# Reshaping an antibody against a sodium:proton antiporter

The target is a sodium:proton antiporter from Pseudomonadota, possibly just one domain of it.

Target sequence: MRRVTAALGLTGRFVRALVLSAWQTVRVIFRASTDADRAPVPAFVRVRFAPMTETGAALLGCMVSLTPGTTTLDIDMGQHELLVHVLDRADIDGLVDGIRTDFEPGLLALFGTGEGA

Starting antibody Fv, numbered sequentially along each chain: VH: QVQLKQSGAELVRPGASVKLSCKASGYNFTNSAFNWLKKRPGQGLEWIARIDIEDGEIYYNENFKDKATLTAEKSSSNVYMQLSSLTSEDSAVYFCARTYSKSIVVIYGEFQVWGTGTTVTVSS VL: DIVMTQSQKFMSTSGGDRVSITCKTSQNLGDDVAWFQQKPGQSPKLLIYSASNRYTGVSDRFTGSGSGTEFIFTISYAQSEDLADYFCHQDTSLPWTFGAGTKLELK

Folding the sequences together gives this model.
């Protein structure tokens, strides 16, 4: 019962994050098309995630990559870090907040190892 | 609106202490680390210290370890730097600047957000 | 400590000209150099990172180049709003260090 509730909550948060991210990507494209000085500047970011199984980490990486504007390049299970390419570095705080609030809680409920907070 | 607001100018006597503040707004405070920097006319910026809000760890430039003490107050989103045993060499503009906490490493370029600066004048 | 040297403290412009500022470093930094602009009474603003990449919202009049131990910052046609201090910065190793700056002045 708790696993079903966690899975449904995770799915709902993921869909919401996709919609919001798609809207922001459209805004960035329009700004870049109309104002060259506002073109996005990409970034590479390493983001630490809470300890979870390889399956949980793989799903986290997939959810990040399916979010427009971000792509998971690597998952370091030893350091519990994602390497993420971000199309617009202004969105880095949104990426991290998405991981911490939208994806990680449900994934920890399903795949957490209990090693950290 | 992402901003760092610093306390106002200070006029202090030699040998005294002063506490400078930097209030963050528009951020996830726990995703942040805060840096303090010193700027004197005719000299480059000097990095003083960094406090990581996530775990509370503080890193000091060796040249400032006996001069500066950093603290943070999470409830108010404030970062403080106390400067002790002030001399005329401590007269400068002091900036706070936000970087990400150590769990979030931007591989290229971190110093995007700066406070307005606080002028400290030590009268001789 | 890594020393960042900007040999010219002042540069003059009459407007519309090309201005280049050099930063020499005491050790090889690859491309880990950033350039900042600071106007009087304001906080520094990041213009260039990784030697040659413009930060979000920075005009294409500003360019950076170089690698290793020598880095060049260029304003392709200087304007009155470009009158400021410009300085290089490294974050390769602690303590993080900065150049002393080059002040761009109106002739």
């Amino acid at each position: 019962m708790r696993r079903v509730t966690a899975a449904l909550g995770l799915t709902g948060r993921f869909v919401r994050a996709l919609v919001l991210s798609a809207w922001q990507t459209v805004r960035v494209i329009f700004r870049a098309s109309t104002d060259a000085d506002r073109a996005p500047v990409p970034a590479f970011v390493r983001v630490r995630f809470a300890p979870m199984t390889e399956t949980g980490a793989a799903l986290l990486g997939c959810m990040v990559s399916l979010t427009p504007g971000t792509t998971t390049l690597d998952i370091d299970m030893g350091q519990h870090e994602l390497l993420v390419h971000v199309l617009d570095r202004a969105d880095i705080d949104g990426l991290v907040d998405g991981i911490r609030t939208d994806f990680e809680p449900g994934l920890l409920a399903l795949f957490g190892t209990g090693e950290g907070a | 609106q992402v901003q760092l607001k610093q306390s106002g100018a200070e006029l202090v006597r030699p040998g005294a202490s002063v506490k400078l503040s930097c209030k963050a707004s528009g951020y996830n405070f726990t995703n942040s680390a805060f840096n303090w920097l010193k700027k004197r006319p005719g000299q480059g910026l000097e990095w003083i210290a960094r406090i990581d809000i996530e775990d509370g760890e503080i890193y000091y430039n060796e040249n400032f370890k006996d001069k500066a003490t950093l603290t943070a107050e999470k409830s108010s989103s404030n970062v403080y730097m106390q400067l002790s045993s002030l001399t005329s060499e401590d007269s400068a503009v002091y900036f706070c600047a936000r970087t990400y906490s150590k769990s979030i490493v931007v591989i290229y370029g971190e110093f995007q957000v700066w406070g307005t600066g606080t002028t400290v004048t030590v009268s001789s | 400590d890594i020393v960042m040297t900007q040999s010219q403290k002042f540069m003059s412009t009459s407007g519309g000209d090309r201005v280049s500022i050099t930063c020499k470093t005491s050790q090889n930094l690859g491309d880990d150099v950033a350039w900042f602009q600071q106007k009087p009474g304001q906080s520094p603003k990041l213009l260039i990172y990784s030697a040659s990449n413009r930060y979000t919202g920075v005009s294409d009049r500003f360019t950076g180049s170089g690698s290793g131990t020598e880095f060049i910052f260029t304003i392709s046609y200087a304007q009155s709003e470009d009158l400021a201090d410009y300085f290089c910065h490294q974050d390769t190793s602690l303590p993080w260090t900065f150049g002393a700056g080059t002040k761009l002045e109106l002739k």

Every structure and outcome here comes from computation, and none has been measured in an experiment.

## The heavy-chain loops

The first candidate carries heavy E54Y in CDR-H2, where the glutamate has no lasting contact with the target. The substitution is predicted to compromise affinity, so the starting design remains the template, the best design so far on which each candidate is built. The variant cannot be placed reliably on the target, and the contacts do not explain the loss.

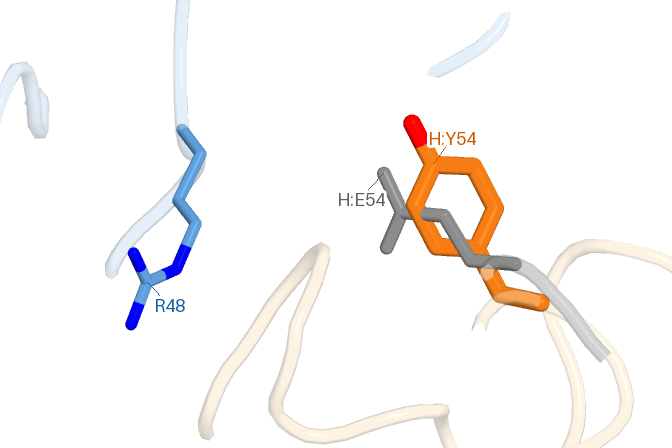
Heavy E54Y is shown near target R48, with the old side chain in gray, the new one in orange and the target in blue. These views use one predicted model apiece and draw its polar contacts as dashes; the text follows the consensus of the predictions, so the two can differ.

The next candidate pairs heavy Y100N in CDR-H3 with light R54V in CDR-L2. Heavy Y100 rests against target I92 and D93, both in a helix, while light R54 has no steady partner. In summary, the prediction is a large setback. No dependable binding geometry emerges. Losing the aromatic ring against the helix is a plausible cause, although the light-chain substitution may contribute.

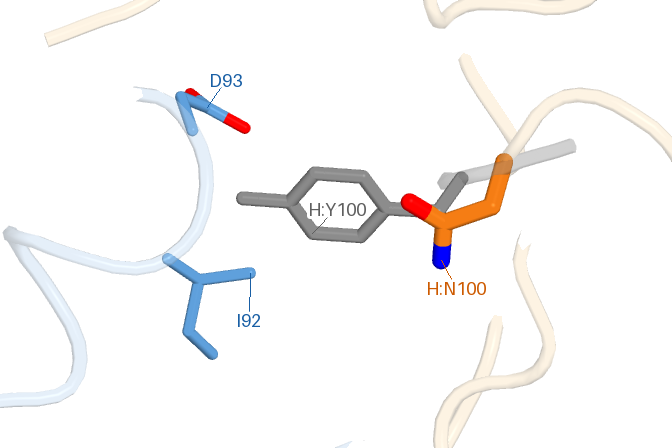
Heavy Y100N is shown beside target I92 and D93.

Heavy Y108N replaces a CDR-H3 tyrosine whose backbone forms a hydrogen bond with target R89. Predicted binding improves, and this candidate becomes the template. The asparagine only grazes target P42, A43, F44 and R89, so no strong new contact accounts for the gain. Perhaps a smaller side chain lets the loop settle more comfortably here.

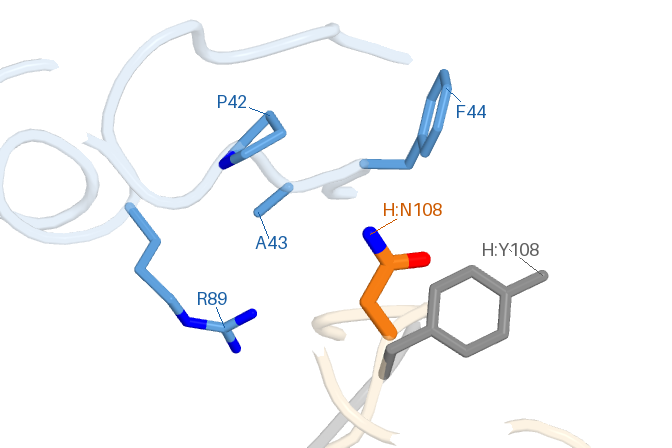
Heavy Y108N is shown with target P42, A43, F44 and R89.

Heavy G109P changes the adjacent glycine, which makes a backbone hydrogen bond to target R89. Carrying it, the antibody is expected to bind worse than the template, and the glycine stays. The proline makes no persistent target contact. Its ring restricts the backbone and removes the amide hydrogen, either of which could disturb the local shape of the loop.

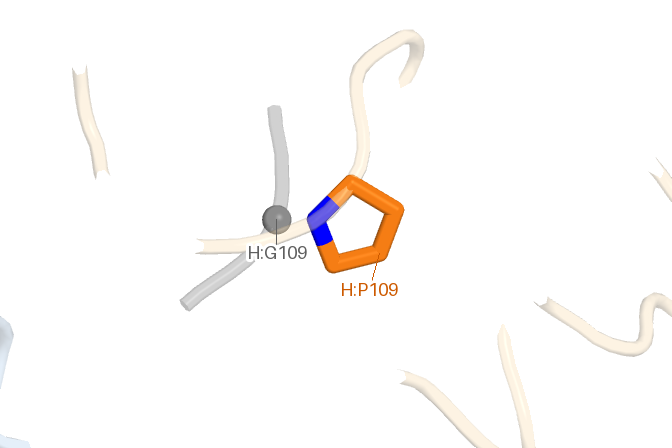
Heavy G109P is shown with no target residue near enough to be drawn.

## Contacts with target R48, R89 and D93

Heavy N108F and light Y55F come together. In the template, heavy N108 brushes target P42, A43, F44 and R89, and light Y55 hydrogen-bonds to target R89. The pair compromises computed affinity and is set aside. Heavy F108 lies against target F44 and regains the backbone bond to R89, while light F55 leans on target V41 and R89 without a hydrogen bond. Elsewhere, heavy Q112 gains a hydrogen bond to target R89, and heavy V106 leaves target I92. The lost interactions may outweigh the new ones, or a ring at heavy 108 may simply fit poorly.

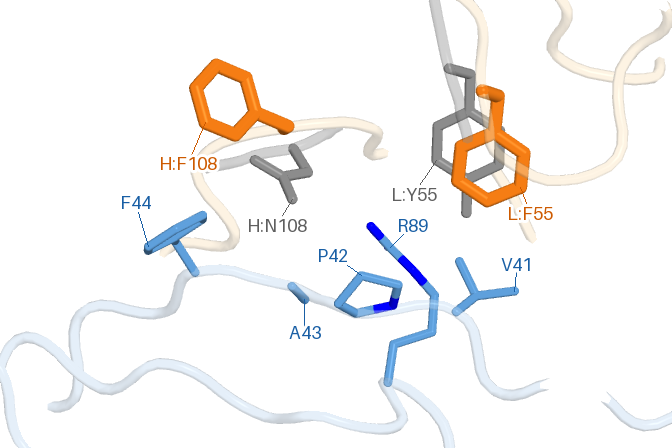
Heavy N108F and light Y55F are shown with target V41, P42, A43, F44 and R89.

Another candidate combines heavy Y27P in CDR-H1 with heavy R98G in CDR-H3. The tyrosine just reaches target D93, and the arginine forms a salt bridge with it. The modelled result is a major setback, with no trustworthy placement of the antibody. Glycine cannot supply the positive charge that complements target D93, which is a likely cost, but the proline could also distort CDR-H1.

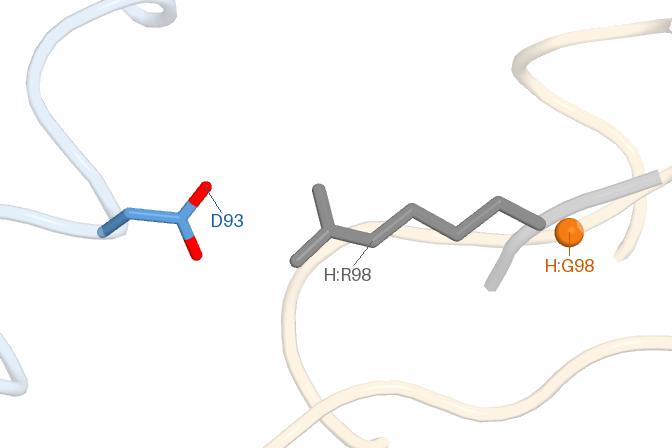
Heavy R98G is shown by target D93, with the variant laid onto the template's pose.

Heavy S103Q is tried with light Y55M. The serine pairs backbone to backbone with target R48 in a strand, and the tyrosine hydrogen-bonds to target R89. Predicted binding worsens sharply, and the template is kept. The new contacts are too uncertain to read. Methionine lacks the tyrosine hydroxyl and glutamine needs more room than serine, so either could be responsible.

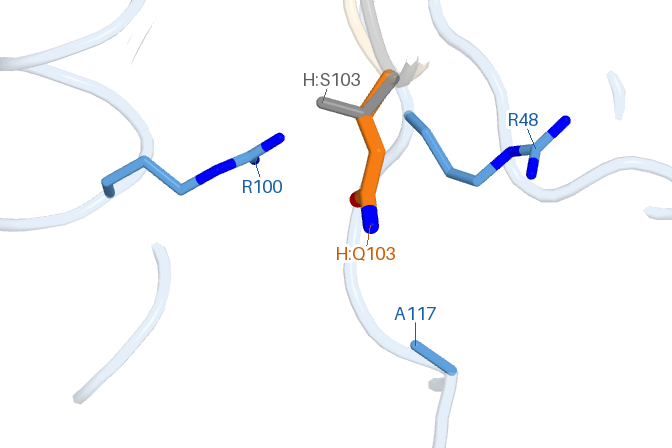
Heavy S103Q is shown with target R48, R100 and A117.

## Heavy 100 and the target helix

Heavy Y100D alone replaces the ring that, in this template, sits against target I92. With it, the antibody is predicted to bind far worse than the template. No reliable complex is obtained. Aspartate offers little surface to an isoleucine and would bring a negative charge near target D93, so lost packing and repulsion may both play a part.

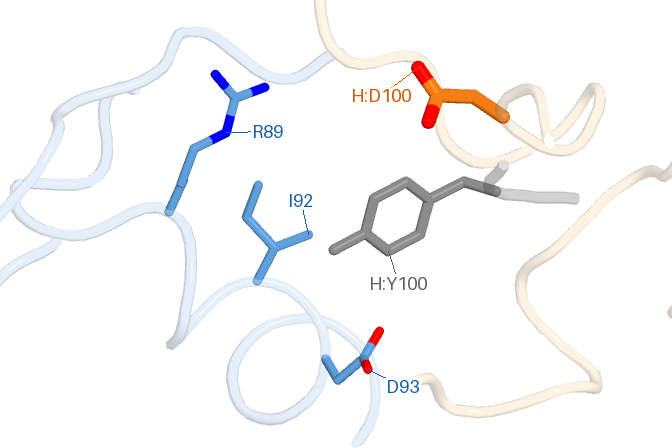
Heavy Y100D is shown beside target R89, I92 and D93.

Heavy Y100P exchanges the same tyrosine, the partner of target I92, for an uncharged residue. This substitution severely compromises predicted affinity, and the tyrosine stays. The bound arrangement is again unresolved. Proline may bend the loop, but the simplest reading across asparagine, aspartate and proline is that none replaces the broad aromatic surface.

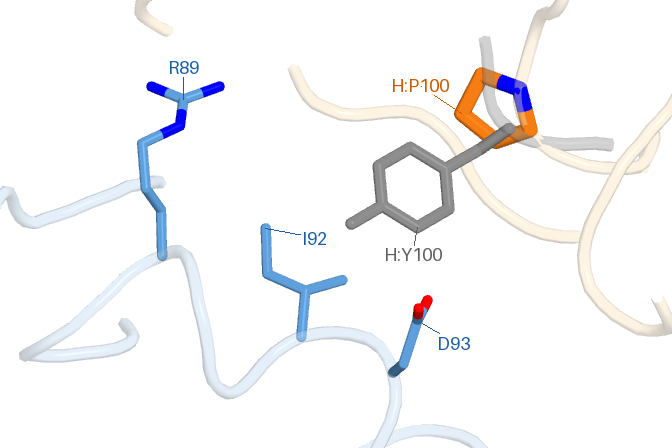
Heavy Y100P is shown beside target R89, I92 and D93.

## CDR-L2 and the heavy-chain contacts

Heavy G109L is combined with light T56Y. The glycine has its backbone bond to target R89, and the threonine touches target V41 in a loop. The computed verdict is an improvement, and both substitutions enter the template. Light Y56 spreads over target P40, V41 and R89 and hydrogen-bonds to target D88 and the backbone of A90. Heavy L109 has no steady contact, while heavy Y100 adds packing against target D93. A long ring with a polar tip seems well suited to the mixed surface facing light 56, though the two substitutions are not tested apart.

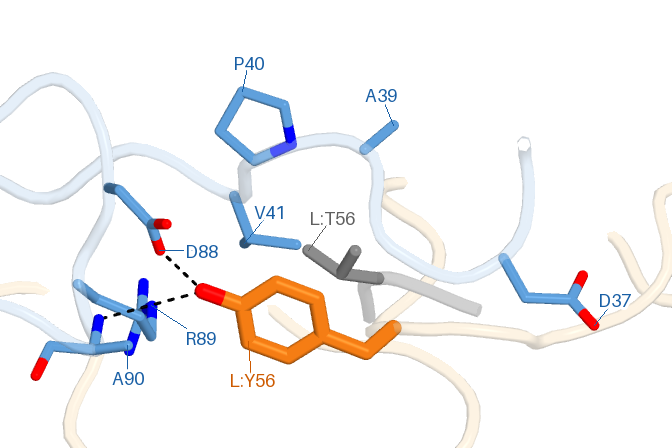
Light T56Y is shown among target P40, V41, D88, R89 and A90, with the old binder laid onto the new pose.

The following candidate carries heavy N31S and heavy S103H. The asparagine contacts target V96 and hydrogen-bonds to D97, and the serine pairs with the backbone of target R48. Modelled binding worsens greatly, and neither substitution is kept. Without a credible structure the cause is open: serine at heavy 31 may be too short to reach the helix, or histidine may crowd the paired strands.

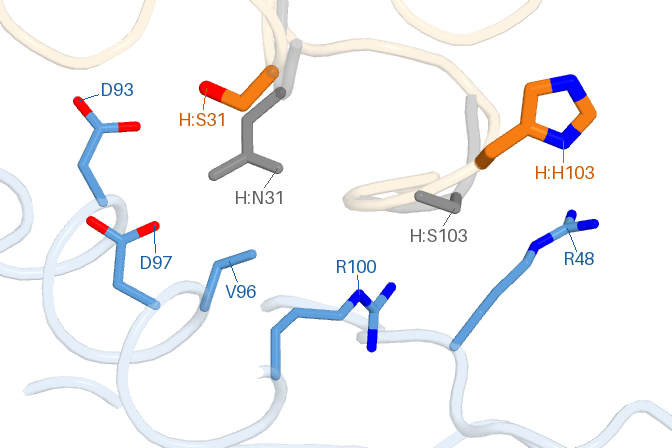
Heavy S103H and N31S are shown with target R48, D93, V96, D97 and R100.

Heavy R98H comes with light Y56W. The arginine holds the salt bridge to target D93, while the tyrosine covers target P40, V41 and R89 and bonds to D88 and A90. This antibody is expected to bind far worse than the template, and its position on the target is uncertain. Both exchanges look conservative, yet histidine is shorter than arginine and mostly neutral, and tryptophan is bulkier than tyrosine and has no hydroxyl. Either could break the polar contacts.

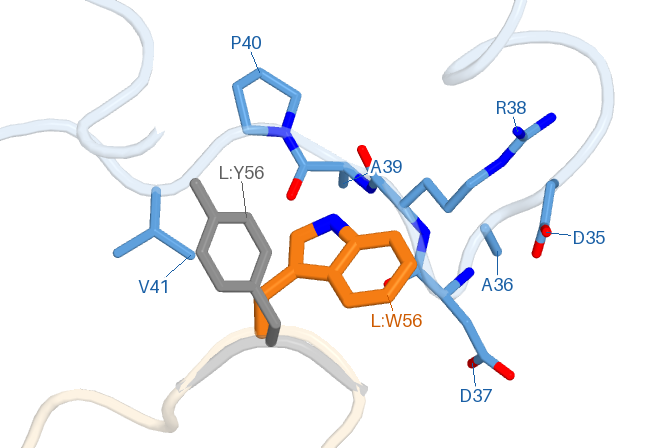
Light Y56W is shown near target residues D35 to V41, with the variant laid onto the template's pose.

Heavy S103Y is paired with light Y56T, a return to the starting threonine. The serine bonds to the backbone of target R48, and the tyrosine spans target P40, V41, D88, R89 and A90. The pair strongly compromises predicted affinity and is dropped. Heavy Y103 keeps the backbone bond and lies against target R48, but light T56 only skims target R89, and light Y49 loses target V41. Heavy E54 gains a salt bridge to target R100, and heavy L109 now touches target R89. The shrunken light-chain footprint is a likely reason for the decline, although bulk at heavy 103 may share the blame.

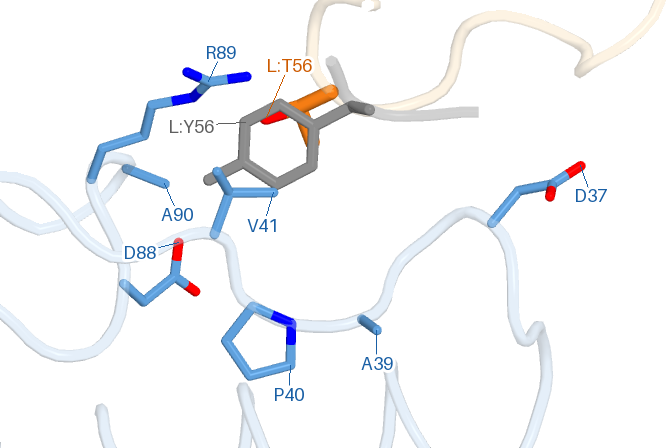
Light Y56T is shown with target P40, V41, D88, R89 and A90.

## Between the target's strands and helix

Heavy Y100I and heavy S103M put aliphatic side chains into CDR-H3. The tyrosine they include among their replacements rests on target I92 and D93, and the serine pairs with target R48. The prediction amounts to a large setback, and no convincing pose is found. Hydrophobicity alone may be insufficient at heavy 100, but the longer methionine prevents a clean conclusion.

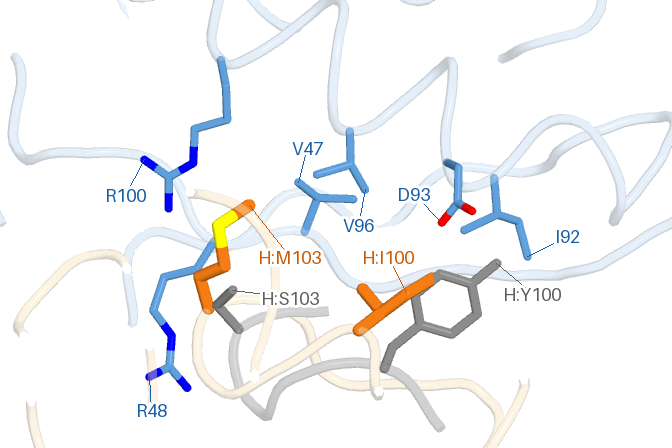
Heavy S103M and Y100I are shown with target V47, R48, I92, D93, V96 and R100.

Heavy N31Y is tried with heavy V105K. The asparagine touches target V96 and hydrogen-bonds to D97, and the valine pairs with the backbone of target R46. Computed binding improves, and the candidate becomes the template. Heavy Y31 gives up the hydrogen bond and lies across target V96 and R100. Heavy K105 retains the backbone pairing and forms a salt bridge with target E81, despite the nearby positive charge of target R48. Heavy V106 also gains contact with target V45, and light Y55 with target V41. Broader helix coverage and the new charge pair could each contribute.

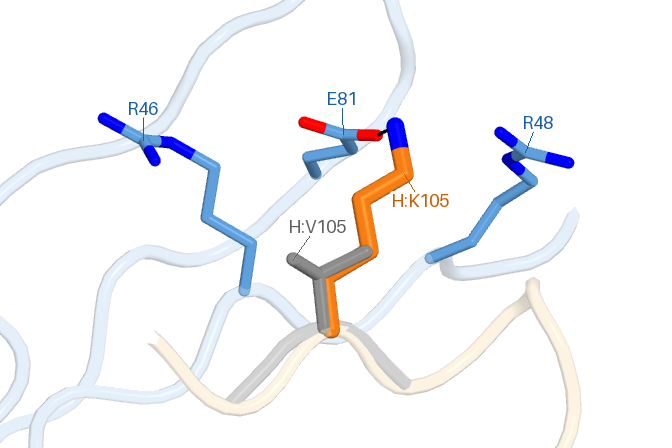
Heavy V105K is shown with target R46, R48 and E81.

Heavy Y100R is combined with heavy S103G. The tyrosine now packs against target I92 and D93 and hydrogen-bonds to the latter, while the serine bonds to target R100 as well as the backbone of R48. Carrying both, the antibody is predicted to bind far worse than the template. The new arginine touches target I92 and forms a salt bridge with D93, and the glycine keeps only the backbone bond. Heavy Y31 gains contacts with target D97, and heavy E54 bridges to target R100. However, heavy V106 loses target V45 and I92, and light Y49 loses target V41. The added salt bridges apparently cannot repay the lost packing and a possibly looser loop.

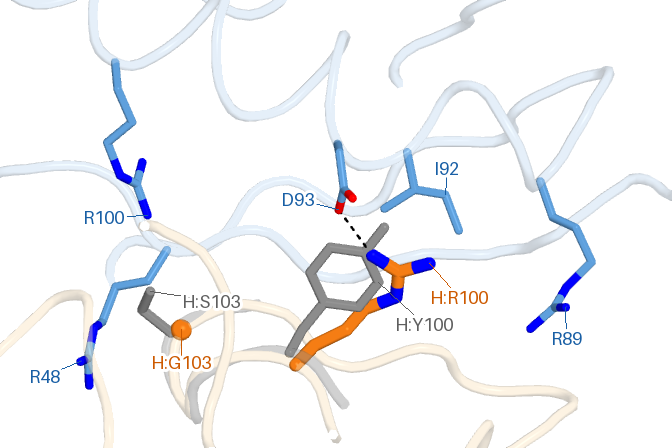
Heavy S103G and Y100R are shown with target R48, R89, I92, D93 and R100.

## The whole interface

The best design carries heavy N31Y, V105K, Y108N and G109L with light T56Y. It is predicted to bind far better than the start, and its interface is modelled with confidence.

Final sequence: VH: QVQLKQSGAELVRPGASVKLSCKASGYNFTYSAFNWLKKRPGQGLEWIARIDIEDGEIYYNENFKDKATLTAEKSSSNVYMQLSSLTSEDSAVYFCARTYSKSIKVINLEFQVWGTGTTVTVSS VL: DIVMTQSQKFMSTSGGDRVSITCKTSQNLGDDVAWFQQKPGQSPKLLIYSASNRYYGVSDRFTGSGSGTEFIFTISYAQSEDLADYFCHQDTSLPWTFGAGTKLELK

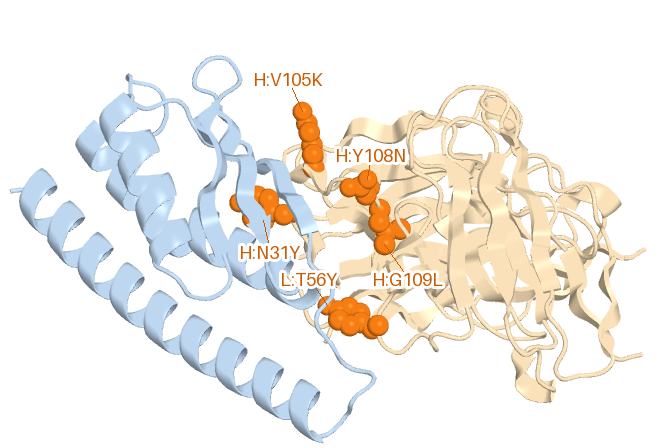
The final complex is shown with the target in pale blue, the binder in pale orange and the side chains that differ from the start as orange spheres.

The predictions favor a CDR-H3 that runs along the target's strand, with the backbones of heavy 103, 105 and 107 bonded to target R48, R46 and F44. Heavy I104, V106 and I107 supply hydrophobic packing, and a lysine at heavy 105 reaches target E81. On the helix, the favored arrangement has a positive charge at heavy 98 for target D93, a tyrosine at heavy 100 over target I92 and D93, and another at heavy 31 over target V96 and R100.

Light-chain tyrosines 49, 55 and 56 gather around target V41, with light Y56 also bonding to target D88 and A90. Heavy L109 and Q112 help hold target R89, and a modest asparagine is preferred to a ring at heavy 108, the only gain isolated by a single substitution.

The predictions argue against replacing heavy Y100, putting proline at heavy 109 or putting tyrosine at heavy 54. Every candidate that replaces heavy R98, heavy S103, light Y55 or light Y56 also falls behind, though always alongside another substitution. Overall, they favor adding contacts only where the existing packing and strand pairing survive.